# Shaping a nanobody for a pentapeptide repeat protein

The target is a bacterial pentapeptide repeat-containing protein, or possibly one domain of it.

Target sequence: MFNYFIGLTFLITTSPACAAIYQWFDGDDNGSLWLSNSIVEPYSDLSSEILWWANLENANLHHTNLMFTNLTFANLENANLSSSDLSNANLFNANLENADLAFTNFTGADLQFSDLENANMFYADFTDTNLSNIQNWETSYWLAARYTENTIFPNGMDPTVLGMIELTVPTPGILCMASFSLLLHRRRR

Starting design, a 125-residue nanobody: QVQLVESGGGSVQAGGSLRLSCAASGTTSSIKYLGWFRQAPGKEREGVAALRRTGGPTYYADSVKGRFTVSLDNAKNTVYLQMNSLKPEDTALYYCAARARVTTSSGRRNWPNYWGQGTQVTVSA

The starting design sits across the target's aromatic residues W52, W53, F73, F92 and F113, covering them with its own Y33, F37, A50, R52, P57, Y59, A97 and R99. Its third binding loop, CDR3, also reaches an acidic patch, where binder R101, R108 and R109 form salt bridges and W111 hydrogen-bonds to target E77 and E97.

Every structure and binding outcome here is computed, not measured. Each round mutates the template, the best binder so far, and is compared with it. Numbering is sequential along each chain and follows no antibody scheme.

## Round 1

What does A98I+Y114D do in CDR3?

Prediction: Binding is weaker. Binder A98 only grazes target W53, and binder Y114 has no steady partner, yet the variant cannot be placed reliably. The contacts do not explain why. The template stays.

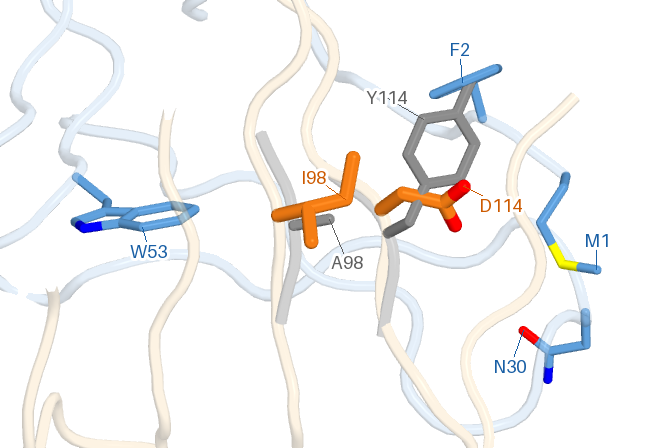
Y114D and A98I near target F2, N30 and W53, with old side chains in gray, new ones in orange and target residues in blue. Dashes in these pictures mark polar contacts in a single prediction; the text counts only contacts that most of the models share.

## Round 2

How does Y33K+N113Q, spanning CDR1 and CDR3, fare?

Prediction: It comes out behind, with no dependable pose. Binder Y33 lies against target W53, F73 and N93, while binder N113 skims target G31, S32 and W53. A charged lysine may suit those rings poorly, but either mutation could be responsible. Neither is kept.

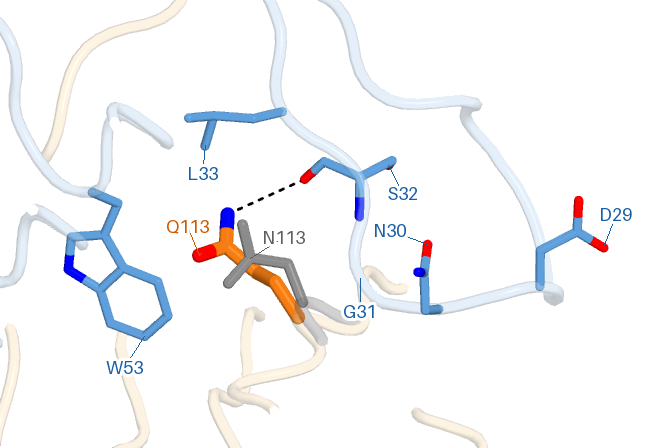
N113Q beside target G31, S32 and W53.

## Round 3

What happens with Y59N+R99S+W111V+Y114L, across CDR2 and CDR3?

Prediction: The variant is expected to be a weaker binder, and its placement is uncertain. In the template, Y59 covers target W52, T72 and F92, R99 hydrogen-bonds to the backbone of target W53 and F73, and W111 meets the acidic patch. Shrinking them together may remove too much interface. The template stands.

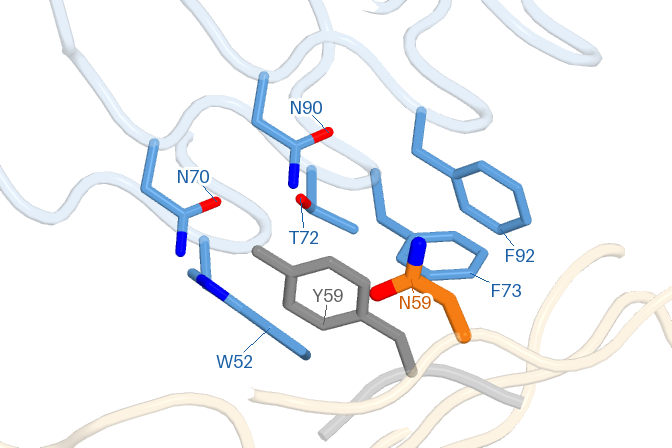
Y59N among target W52, T72, N90 and F92.

## Round 4

What about L34F+W111N, in CDR1 and CDR3?

Prediction: Binding is stronger. Binder position 34 just brushes target W53, before and after. The new N111 keeps tryptophan's contact with target N75 and hydrogen bond to E77, but lets go of N95 and E97. Binder R108 also loses its salt bridge to target E57, and R52 its packing against target F113.

A small amide may suit this polar patch, although the contacts show no clear gain and neither mutation is isolated. Both enter the template.

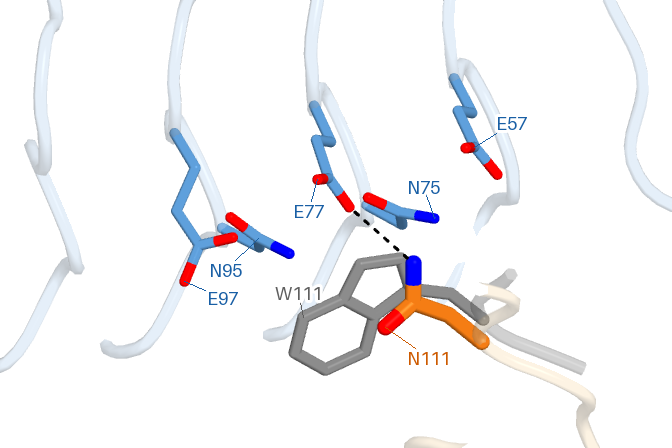
W111N facing target N75, E77, N95 and E97.

## Round 5

Does N113D, which adds a negative charge to CDR3, matter?

Prediction: It comes out ahead. Asparagine and aspartate both hydrogen-bond to target W53, so the contacts alone do not explain the gain. The charged carboxylate may be the better acceptor. D113 is carried forward.

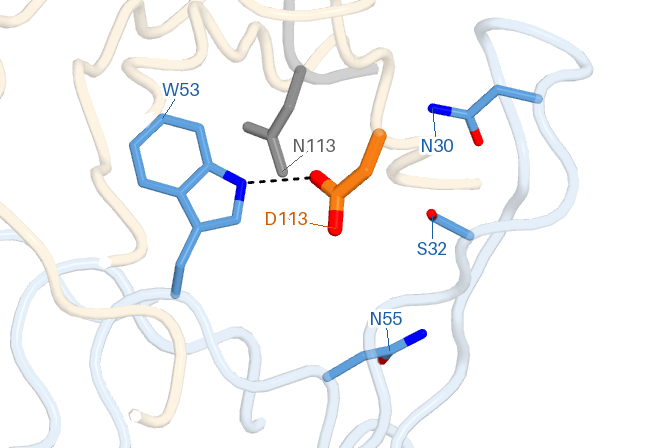
N113D beside target W53 and N55.

## Round 6

How does P57V+R99K, in CDR2 and CDR3, compare?

Prediction: Binding is far weaker, and no reliable pose emerges. Binder P57 rests against target F92 and F113, and binder R99 both lies along target W53 and bonds to the backbone. Lysine keeps arginine's charge but has fewer hydrogen-bond donors, which might matter in this template. The pair is dropped.

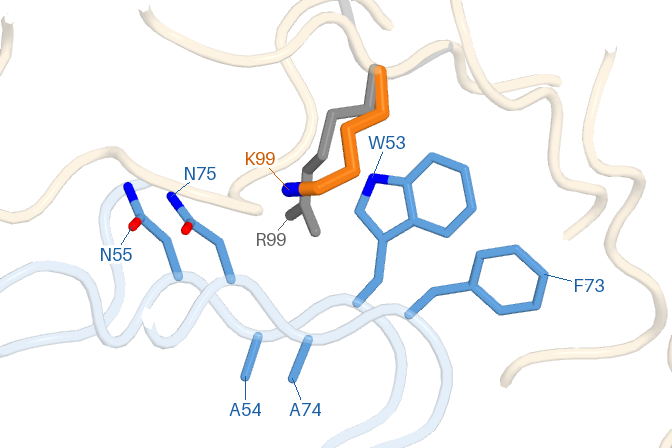
R99K near target W53 and F73, with the variant laid onto the template's pose.

## Round 7

What does P57V do alone?

Prediction: Binding is about the same. Valine, another compact nonpolar residue, meets target F92 and F113 as proline does, though binder R52 loses its hydrogen bonds to target N93 and F113. This points to R99K, or the combination, as the trouble in round 6. The template keeps P57.

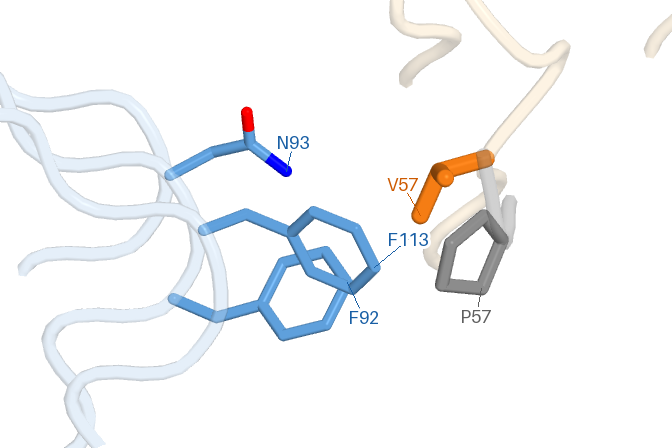
P57V against target F92 and F113.

## Round 8

And Y59V, which replaces a CDR2 ring with a small branched side chain?

Prediction: The two designs come out roughly level. Valine gives up tyrosine's hydrogen bonds to target T72 and N90, but still touches W52, T72 and F92 and adds F73. Nonpolar contact seems enough here. Y59 stays.

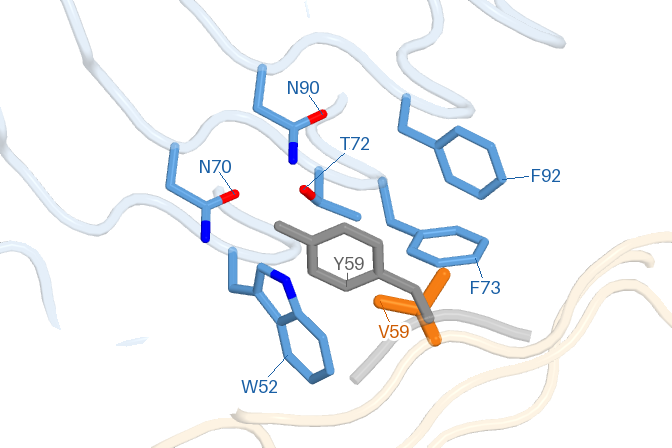
Y59V among target W52, T72, F73 and F92.

## Round 9

What comes of L51I+A98V, in CDR2 and CDR3?

Prediction: Binding hardly changes. Binder position 51 loses a faint contact with target F73, and position 98 still only grazes target W53, so both look peripheral. Binder R52 and Y59 drop their hydrogen bonds to target F113 and N90, respectively. Neither mutation is kept.

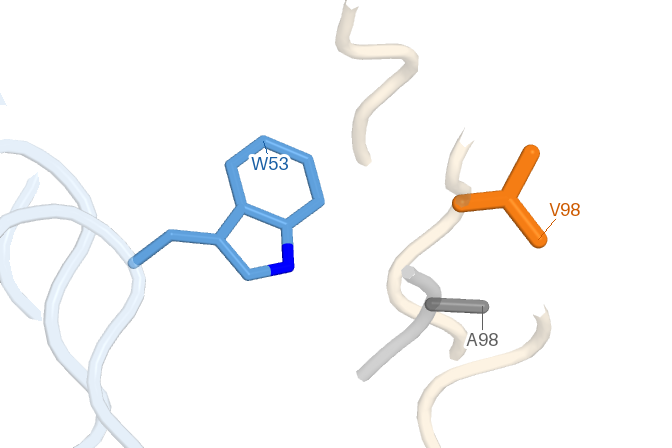
A98V beside target W53.

## Round 10

What follows from Y33S in CDR1?

Prediction: The variant is expected to be a stronger binder. Serine still touches target W53 and F73, and it hydrogen-bonds to N93, which this template's tyrosine merely leans against. Elsewhere, binder N111 gains a bond to target N95, while R52 loses its bond to the backbone of target F113. A small hydroxyl side chain appears to fit this spot between rings and an amide. S33 joins the template.

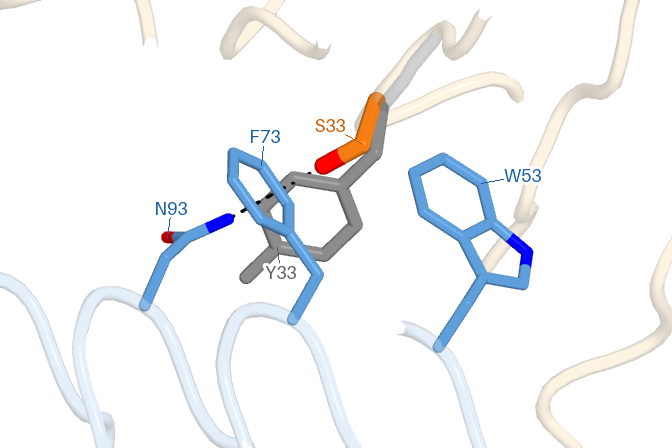
Y33S near target W53, F73 and N93, with the old binder laid onto the new pose.

## Round 11

How does R99L, a nonpolar substitution in CDR3, turn out?

Prediction: It falls far behind and finds no convincing pose. Leucine could in principle lie against target W53, but its side chain cannot reproduce arginine's hydrogen bonds to the backbone of target W53 and F73. The position probably needs a donor. The template is unchanged.

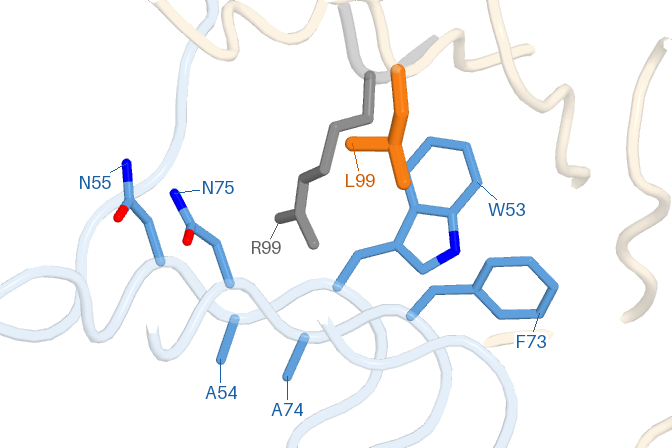
R99L near target W53, A54 and F73.

## Round 12

What does G56Y+R99K, in CDR2 and CDR3, bring?

Prediction: Binding is stronger. Binder Y56 rests against target F113, which glycine scarcely reaches. K99 keeps arginine's packing and backbone bond at target W53, though not the bond to F73.

The pose shifts, giving binder R52, N111 and W115 hydrogen bonds to target F113, E57 and W24, respectively, while some packing by binder S33, R52 and Y59 is lost. Given round 6, lysine's effect seems to depend on its surroundings. Neither mutation can take sole credit, and both are carried forward.

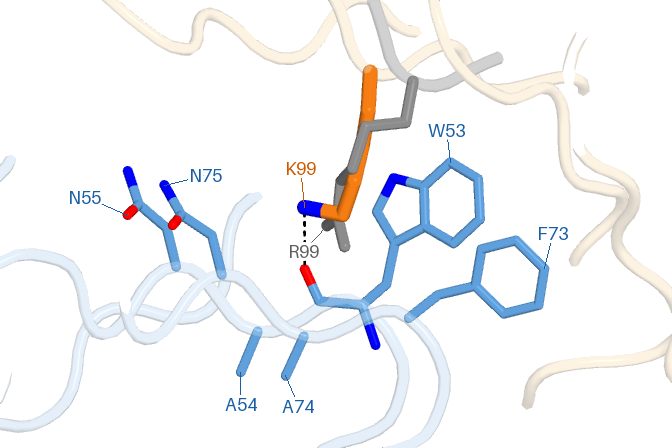
R99K beside target W53 and F73.

## Round 13

Where does Y59R+A97K+K99R+R101G, across CDR2 and CDR3, lead?

Prediction: This is expected to be a much weaker binder, with no trustworthy pose. Charges replace binder Y59 and A97, which touch the target's aromatic rings, and glycine removes R101's salt bridges to target E77 and E97. These are likelier culprits than R99, which earlier templates carry, but nothing separates them. The template holds.

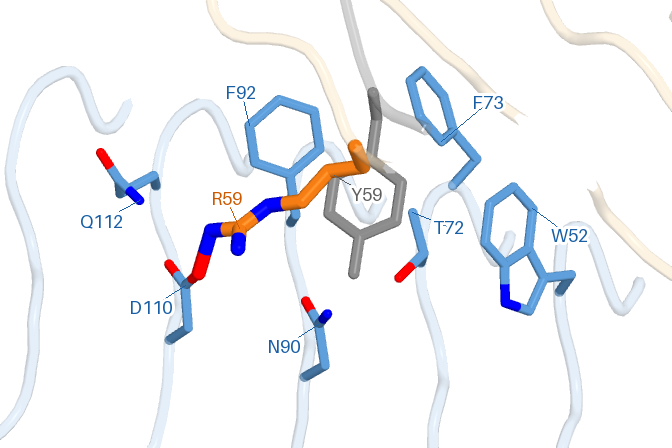
Y59R among target W52, T72, N90 and F92.

## Round 14

What is the effect of P57V+A100Q+N110K+P112L, in the same two loops?

Prediction: It comes out ahead. Binder V57 keeps proline's contacts with target F92 and F113, while positions 100, 110 and 112 have no steady partner before or after. The pose shifts again: binder R52 settles against target F73 and F113, Y56 leaves target F113, and W115 leaves target W24 and F25.

Since P57V alone makes little difference in round 7, altered CDR3 shape or charge may contribute. All four mutations enter the template.

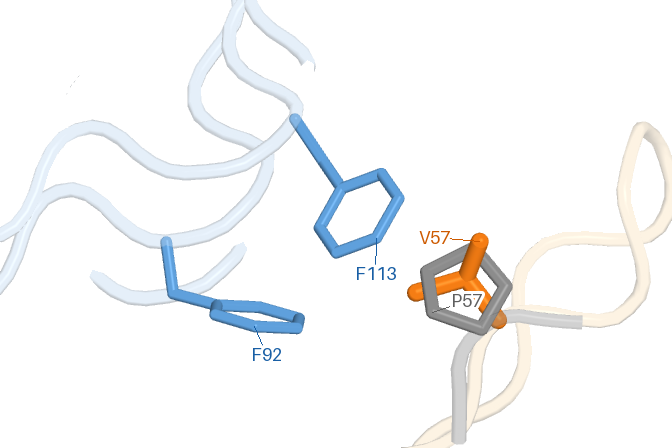
P57V against target F92 and F113, with the old binder laid onto the new pose.

## Round 15

How does K99R+K110I+N111T+L112I, all in CDR3, compare?

Prediction: Binding is little changed. Binder R99 restores the backbone bond to target F73, but T111 lacks asparagine's bonds to target E57 and E77, and a shift in pose costs binder R52 its packing against target F113. Binder positions 110 and 112 still lack steady partners. Gains and losses may cancel. The template stays.

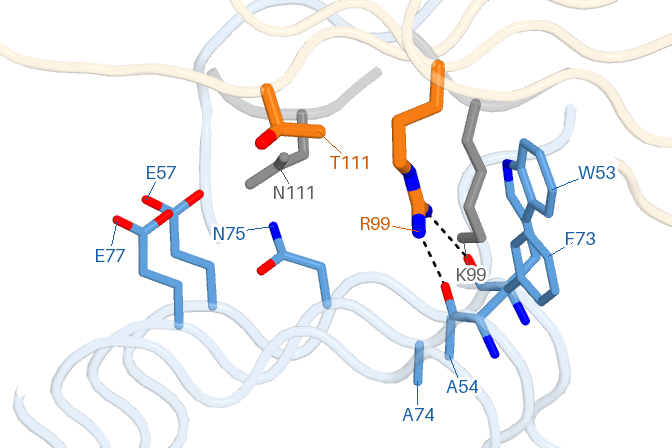
K99R and N111T near target W53, E57, F73 and E77.

## Round 16

What does R52Y+Y59P do in CDR2?

Prediction: Binding is far weaker, and the variant cannot be placed with confidence. Binder R52 lies against target F73, N93 and F113 and hydrogen-bonds to the last two, an arrangement tyrosine may not match. Proline removes binder Y59's ring from target W52 and F92 and could distort the binder's backbone. Either might be the cause, and neither is kept.

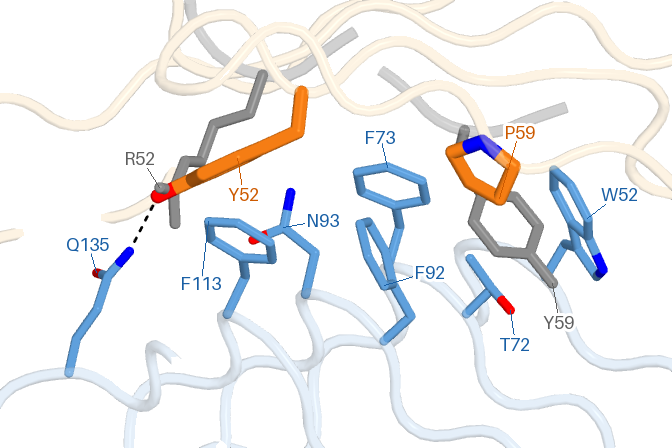
R52Y and Y59P near target W52, F73, F92, N93 and F113.

## What this target wants

The best design is the template from round 14. Its modelled interface is confident, and its predicted binding is far stronger than the starting design's.

Final sequence: QVQLVESGGGSVQAGGSLRLSCAASGTTSSIKSFGWFRQAPGKEREGVAALRRTGYVTYYADSVKGRFTVSLDNAKNTVYLQMNSLKPEDTALYYCAAKQRVTTSSGRRKNLDYWGQGTQVTVSA

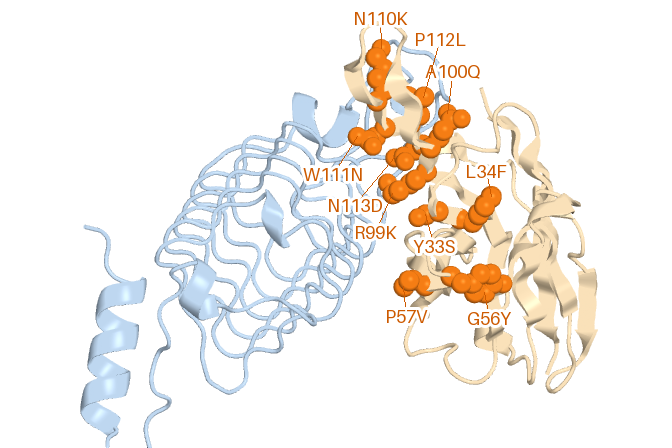
The whole final complex, with the target in pale blue, the binder in pale orange and side chains that differ from the start as orange spheres.

The predictions favor mostly nonpolar cover for the target's aromatic surface: binder F37, A50 and A97 over target W52, W53 and F73, proline or valine at binder position 57, and tyrosine or valine at 59. Among those rings, they favor a small serine at binder position 33, arginine retained at 52, and a long donor, lysine or arginine, at 99 to reach the backbone of target W53. Aspartate is preferred to asparagine at binder position 113.

At the acidic patch, the favored design pairs binder R101 with target E77 and E97, R109 with E97, and the polar N111 with E57 and E77.

The clearest thing to avoid is a nonpolar side chain such as leucine at binder position 99. New charges against the rings at binder positions 33, 59 and 97, proline at 59, and replacing R52 or R101 also look risky in the predictions, though each appears only alongside other mutations.